User: The target is a putative HTH-type transcriptional regulator.

Target sequence: MTVSEVSTQPAITDGSNDGEGMCPHRLVLEHVTSRWGVLVLISLLERPYRFGELRRAIGRVSEKMLTQTLQTLERDGLVHRDAKPVIPPRVDYSLTDLGREAAEQVRALASWTQERMDQVQAARRTYDEAREAYDRARA

Starting minibinder: NIQEKLLALVEEINDIENSIEDKKDEFEDLIEEARAGGEDAKEALEKAIEIAEEIKELKSEYKEKMKEAKKLYYAQ

Folding the sequences together gives this model.
């Protein structure tokens, strides 16, 4: 996918649309880059997880938020929920083939931030210093 | 069919188990906050008591659903 393919649609408003003005690929992008979506996808790249294991691995996510995140990703076809009719009960979450592709992209983006953090921090310091100087001049 | 009913019960039991674990974590956090003795210690303790009651109710529901699931599973 090229940058032009990602940006072929003008800015799409989402809250008031009847469904024809929606950008489905934007919605999926929001899902996979969401706060909890990123962490779920990266975790499941390593192995399948039970819900409680995943919640503990991610940390500081509520049961409600993790459930909503998993349901959204399942609906997108990225996560597979495997519930077996056995005793004791067992439900596992894993990536589909499509989900693995998305998770690899998300992991690559996360790795990029780690690799370039020095440059980002330098830029942030420059900005903050200029902002502080501006604020002092106005006080 | 029996497999579909059993699967629905398995999913329900799993959801209850997840809720219990989440509430246990919340309870422990609230107890820790209450023990710290800050301004909100009394409020934290009151919430912890509420959570404990919710856990009790969920555990009762878990037992009922598990009993039902076992009956279906071993009846096959």
């Amino acid at each position: 996918m090229t940058v032009s393919e990602v940006s072929t649609q003008p800015a799409i408003t989402d809250g008031s649309n009847d469904g024809e003005g929606m950008c489905p690929h934007r919605l999926v992008l929001e899902h996979v880059t969401s706060r909890w979506g990123v962490l779920v996808l990266i975790s499941l790249l390593e192995r399948p997880y039970r819900f409680g294991e995943l919640r503990r691995a991610i940390g500081r996510v509520s049961e409600k938020m993790l459930t909503q995140t998993l349901q959204t990703l399942e609906r997108d076809g990225l996560v597979h929920r495997d519930a077996k009719p056995v005793i004791p009960p067992r439900v596992d979450y894993s990536l589909t083939d499509l989900g693995r592709e998305a998770a690899e992209q998300v992991r690559a983006l996360a790795s990029w931030t780690q690799e370039r953090m020095d440059q980002v921090q330098a830029a942030r310091r420059t900005y903050d210093e200029a902002r502080e100087a501006y604020d002092r001049a106005r006080a | 069919n029996i497999q579909e009913k059993l699967l629905a019960l398995v999913e329900e039991i799993n959801d209850i188990e997840n809720s219990i674990e989440d509430k246990k974590d919340e309870f422990e956090d609230l107890i820790e906050e209450a023990r710290a003795g800050g301004e909100d210690a009394k409020e934290a303790l009151e919430k912890a008591i509420e959570i404990a009651e919710e856990i009790k109710e969920l555990k009762s529901e878990y037992k009922e659903k598990m009993k039902e699931a076992k009956k279906l599973y071993y009846a096959q």

None of these binders has been made or tested, so all structures and effects on binding are predictions.

What does Y73I do?

Model: It is predicted to be deleterious. The binder's Tyr73, on helix 2, rests against the target's loop residues Val86 and Ile87. The mutant cannot be placed reliably, perhaps because a shorter, branched side chain covers that loop less well than a ring.

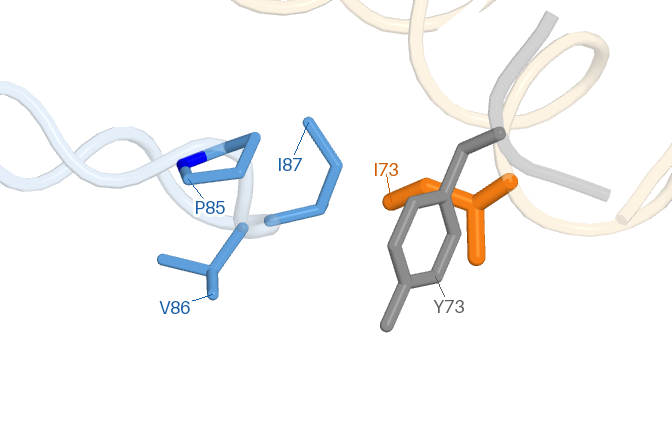
Y73I beside target Val86 and Ile87, with the old side chain gray, the new one orange and target residues blue. The close-ups each come from a single predicted structure, whose polar contacts are dashed; only those that persist from model to model count as bonds in the text.

User: How about L6I/N18E?

Model: This design ranks lower than the start. On binder helix 1, Leu6 originally meets target Pro85, and Asn18 meets target Phe51. No dependable pose emerges afterward; either the altered branching or a charge beside the aromatic ring could be responsible.

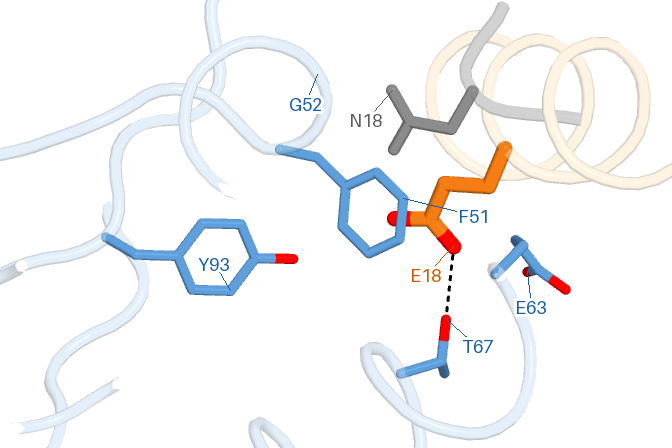
N18E near target Phe51, Glu63 and Tyr93.

User: And E17K/Y73V?

Model: The pair is predicted to be deleterious. Binder Glu17 only grazes target Arg50, though lysine could repel that arginine, while valine removes the ring covering target Val86 and Ile87. The new contacts are uncertain, but Y73I suggests that losing the ring contributes.

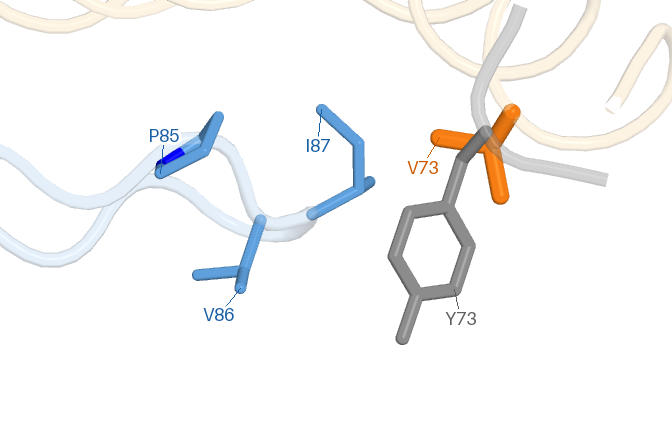
Y73V beside target Pro85, Val86 and Ile87.

User: What happens with E17Q?

Model: It is predicted to be neutral and is not kept. Binder Gln17 loses the faint contact with target Arg50, while binder Glu21 gains a salt bridge to target Arg56. The charge at position 17 appears dispensable.

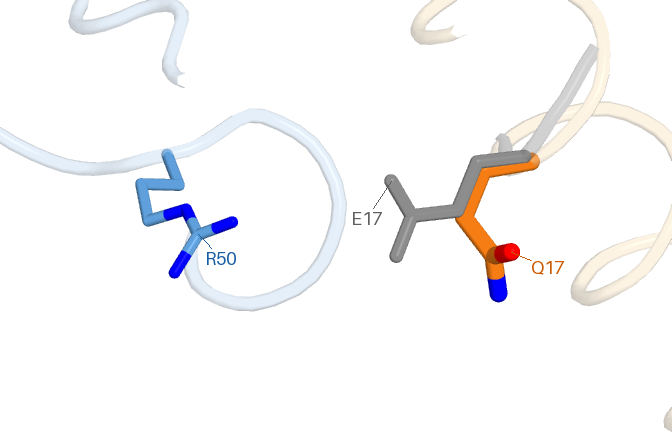
E17Q with target Arg50.

User: What about E11W/N14Y?

Model: The design ranks lower. In the current lead, helix 1 uses Glu11 to pair with target Arg81 and touch Ala83, and Asn14 to contact target Val91. Two bulky rings may crowd this patch, besides removing the salt bridge, but the mutant's placement is too uncertain to tell.

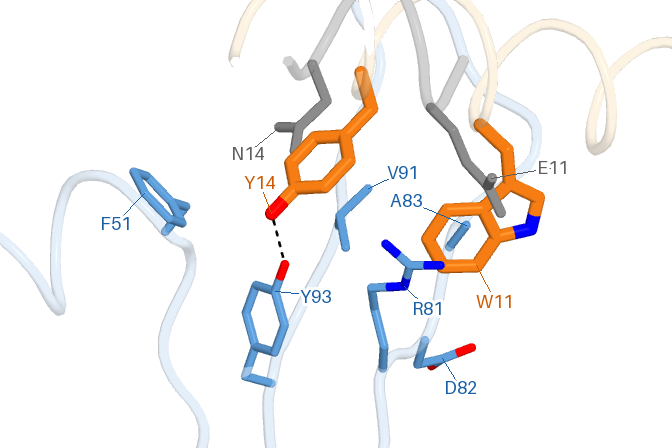
E11W/N14Y near target Arg81, Ala83 and Val91.

User: How does L6V/D22L fare?

Model: It is predicted to be deleterious. Binder Asp22, on helix 1, forms a salt bridge with target Arg55 and a hydrogen bond to the backbone of target Glu63. Leucine's side chain can do neither, and valine shortens the binder's reach toward target Pro85. No trustworthy pose shows which matters more.

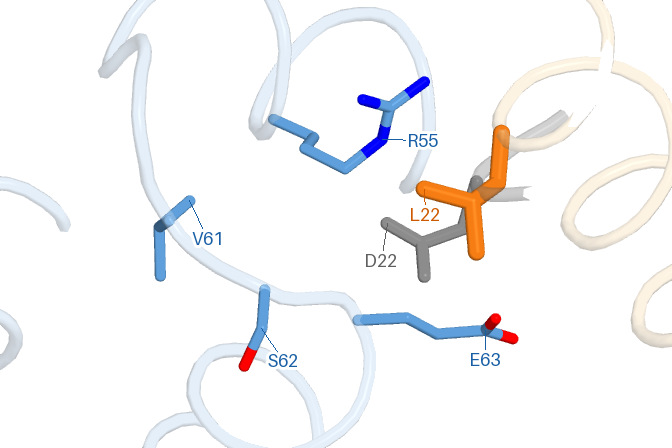
D22L near target Arg55 and Glu63.

User: What does I13R do?

Model: It ranks lower than the current lead. Ile13, on binder helix 1, lies against target Pro89. The arginine's contacts are unresolved, but a long, charged side chain plausibly suits that nonpolar ring poorly.

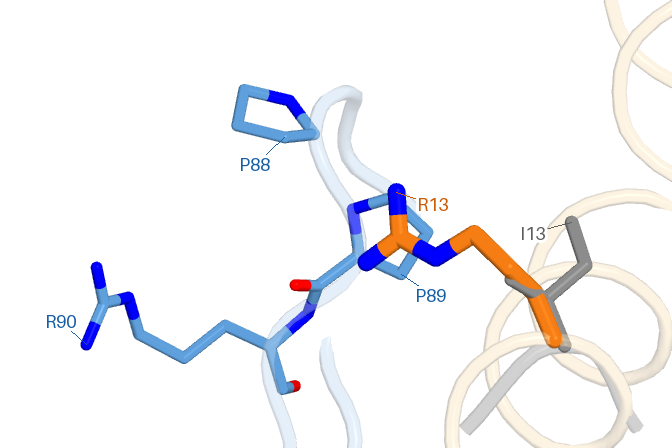
I13R laid onto the earlier design's pose, near target Pro88, Pro89 and Arg90.

User: And D15W/E21Y?

Model: Together they are predicted to be deleterious. Binder Asp15 and Glu21, both on helix 1, only brush target Arg81 and Arg55, respectively, and the mutant has no convincing pose. Such faint contacts explain little, although removing two acids near arginines may cost electrostatic attraction.

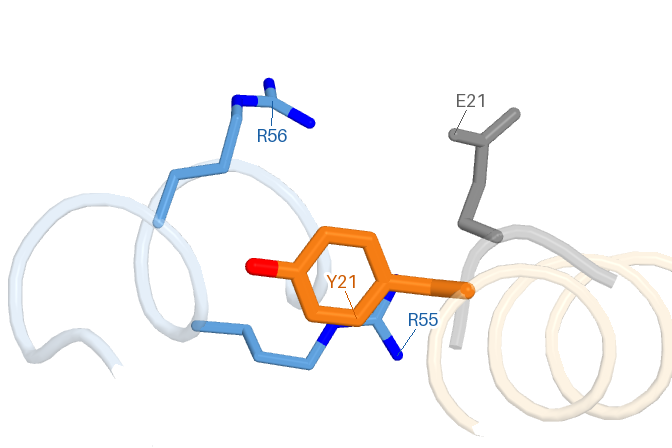
E21Y beside target Arg55 and Arg56.

User: What about L7Q?

Model: This ranks lower, leaving the starting design as the current lead. Leu7, early in binder helix 1, nestles against target Ala83 and Lys84. Polar glutamine probably replaces that hydrophobic packing poorly, though its own contacts cannot be assigned.

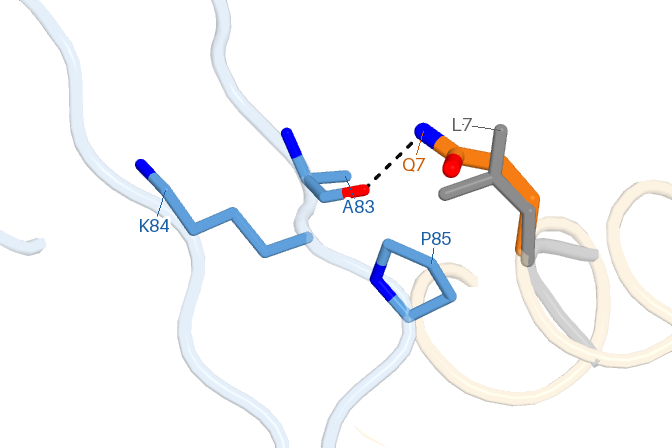
L7Q near target Ala83, Lys84 and Pro85.

User: What happens with A69Y?

Model: It is predicted to be strongly beneficial and becomes the current lead. Ala69, on binder helix 2, scarcely reaches target Ile87. Tyrosine fits against target Pro85, Val86, Ile87 and Pro89, and hydrogen-bonds to the backbone of Pro85 and Val86. A ring with a polar tip seems well matched to this loop's nonpolar side chains and accessible backbone. That apparently outweighs the packing lost by binder Leu6, Leu7 and Glu11 against target Pro85, Lys84 and Arg81, respectively.

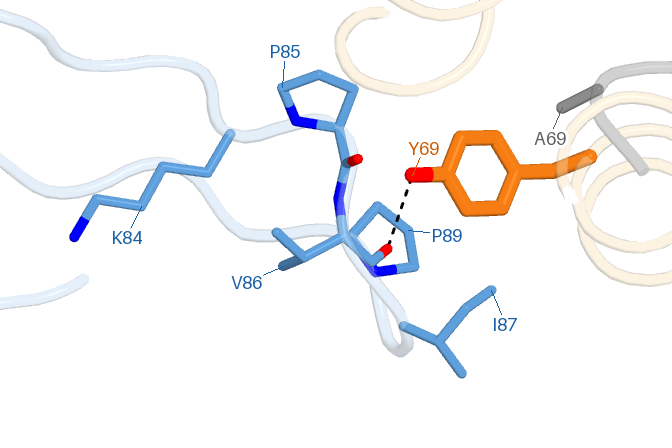
A69Y with target Pro85, Val86, Ile87 and Pro89.

User: How does N14S fare on that background?

Model: The mutation is predicted to be neutral and is not adopted. Binder Asn14 sits against target Val91, which the smaller serine hardly reaches, so that contact probably contributes little.

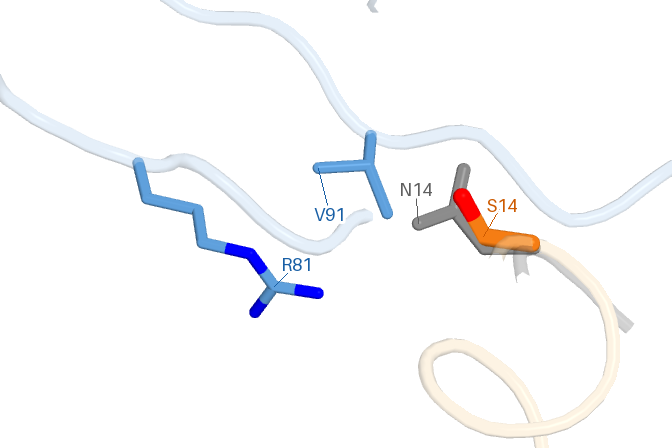
N14S near target Arg81 and Val91.

User: And E11K/N18G?

Model: This design ranks far lower. Lysine puts a positive charge where binder Glu11 pairs with target Arg81. Glycine removes the binder side chain that meets target Phe51 and may loosen helix 1. Either could explain why no reliable complex is predicted.

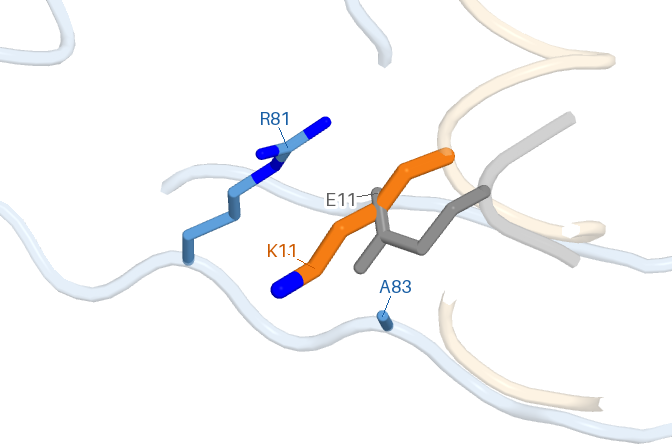
E11K beside target Arg81 and Ala83.

User: What does E28K do?

Model: It is predicted to be neutral, so the current lead stands. Neither glutamate nor lysine at this helix 1 position makes a lasting target contact, which probably explains why the binder tolerates the charge reversal.

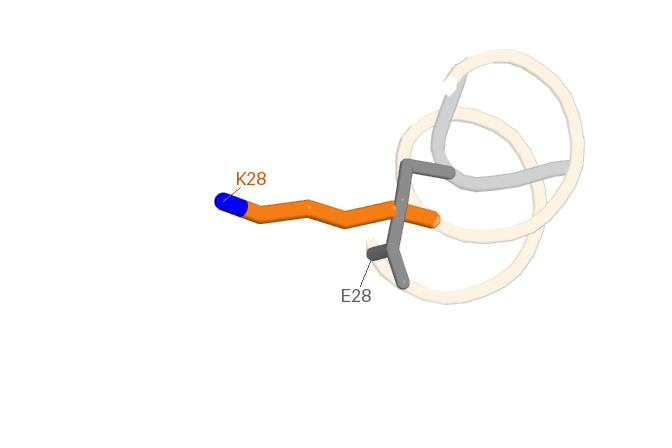
E28K, with no target residue close enough to draw.

User: What about S19H/E21D?

Model: The pair ranks higher, and both mutations join A69Y in the current lead. On binder helix 1, Ser19 has no consistent partner, whereas histidine touches and hydrogen-bonds to target Glu63. Binder Glu21 only skims target Arg55 and Arg56, but aspartate forms salt bridges with both and adds a hydrogen bond from its backbone to Arg55. The shorter acid may position its charge better, although neither mutation can be credited alone.

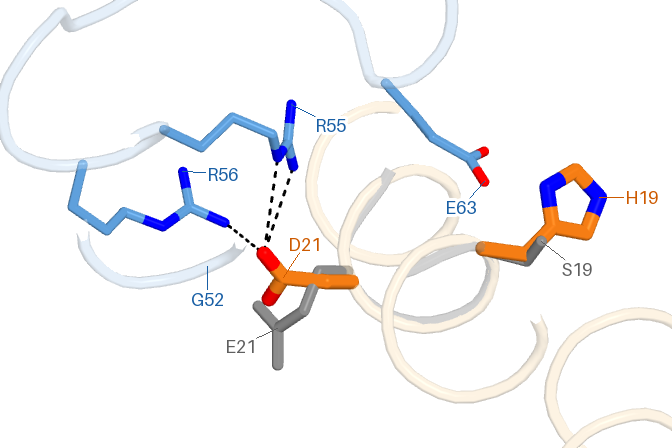
S19H/E21D with target Arg55, Arg56 and Glu63.

User: How does E11L/D15Y fare?

Model: It ranks about level and is not kept. Binder Leu11 trades the salt bridge to target Arg81 for packing against Arg81 and Ala83, while binder Tyr15 loses aspartate's fleeting contact with target Glu63. Elsewhere, binder Val10 gains contact with target Ala83, and binder Asn18 loses it with target Glu63. The new packing may offset the missing charge pair.

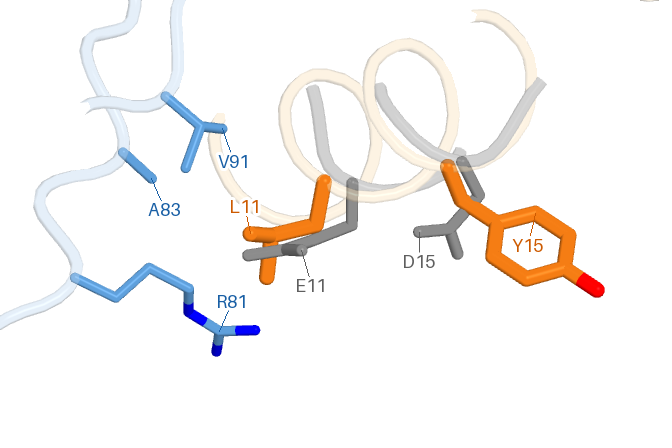
E11L/D15Y near target Arg81, Ala83 and Val91.

User: And N14S/D22G?

Model: This combination is predicted to be beneficial, and both mutations enter the current lead. Binder Ser14 retains only light contact with target Val91 and Arg81. Binder Gly22 gives up aspartate's salt bridge to target Arg55, along with its packing and backbone hydrogen bond at target Glu63, but also removes a negative charge close to that glutamate. Binder Asn18 and His19 stop packing against Glu63, while binder Val10 gains target Ala83.

Relief of charge repulsion is a plausible reason, given that N14S alone is neutral in an earlier lead. However, L6V/D22L also removes the acid and ranks lower, so size or context may matter too.

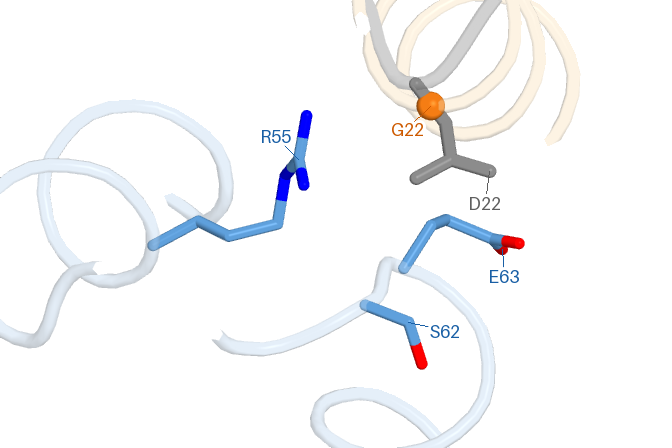
D22G near target Arg55, Ser62 and Glu63.

User: What happens with S14D/Y73F?

Model: The predicted effect is neutral, and neither mutation is retained. Binder Asp14 turns serine's light contacts into a salt bridge with target Arg81 and packing against Val91, without a net gain. Binder Phe73 covers target Val86 and Ile87 as tyrosine does, suggesting that the ring matters more than the hydroxyl.

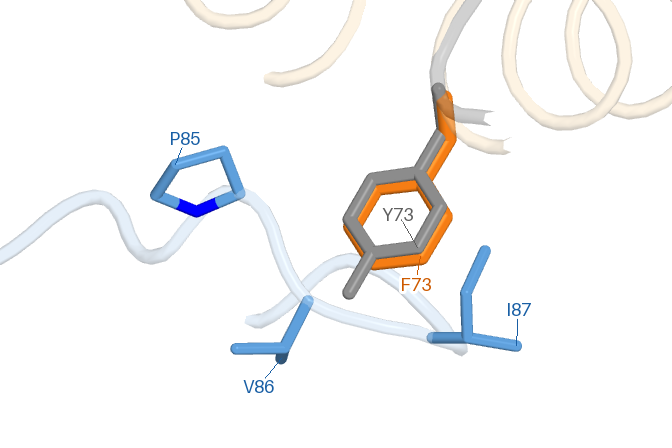
Y73F beside target Pro85, Val86 and Ile87.

User: What about V10R/Y74W?

Model: It ranks far lower than the current lead. On binder helix 1, Arg10 keeps valine's contacts with target Ala83, Pro85 and Pro89 and adds a hydrogen bond to Ala83's backbone. On helix 2, Trp74 meets target Ile87 as tyrosine does, and binder Lys70 joins it. However, binder Leu7 loses target Ala83 and Pro85, and binder Tyr69 loses its packing against Pro85. The larger side chains may displace these neighbors, though their separate effects are unknown.

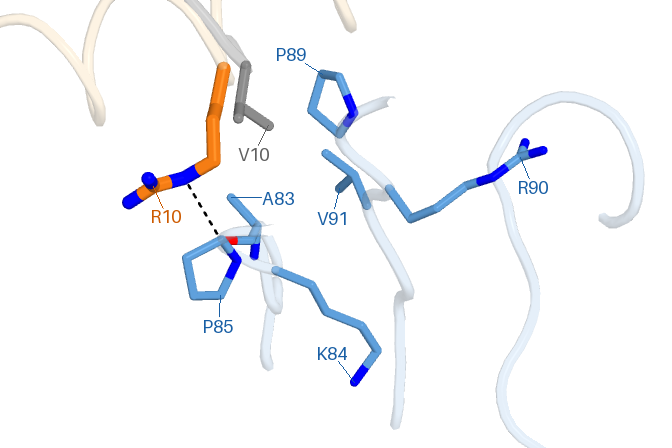
V10R among target Ala83, Pro85 and Pro89.

User: Which design ranks highest overall?

Model: The one carrying N14S/S19H/E21D/D22G/A69Y, which ranks far higher than the start and has a confidently predicted interface.

Its sequence: NIQEKLLALVEEISDIENHIDGKKDEFEDLIEEARAGGEDAKEALEKAIEIAEEIKELKSEYKEKMKEYKKLYYAQ

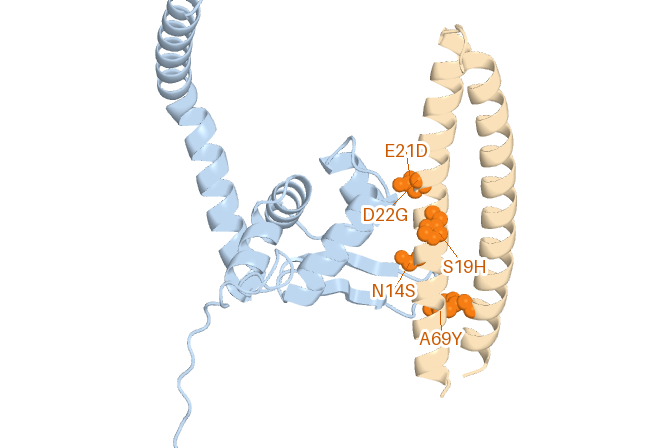
The whole final complex, with the target pale blue, the binder pale orange and side chains that differ from the start as orange spheres.

User: What does this target want from a binder?

Model: The predictions favor close packing around the target loop from Pro85 to Pro89. The clearest gain is binder Tyr69, which combines a ring with hydrogen bonds to the loop's backbone. Around it, binder Tyr73 and Tyr74 cover target Ile87, nonpolar Val10, Ile13 and Met66 meet target Pro89, and Leu7 meets target Ala83 and Pro85. Phenylalanine also appears acceptable at 73.

Along helix 1, they favor complementary polar groups: binder Asp21 facing target Arg55 and Arg56, Asp25 facing Arg55, and His19 hydrogen-bonding to target Glu63. Binder Asn18 stays against target Phe51, and small residues at 14 and 22 are favored together. Binder position 11 seems to accept glutamate or leucine beside target Arg81.

They disfavor small branched residues at binder position 73, glutamine at 7 and arginine at 13. With less certainty, because the mutations come in pairs, they also disfavor lysine at 11, replacing Asn18, and added bulk at 10 and 74 or at 11 and 14.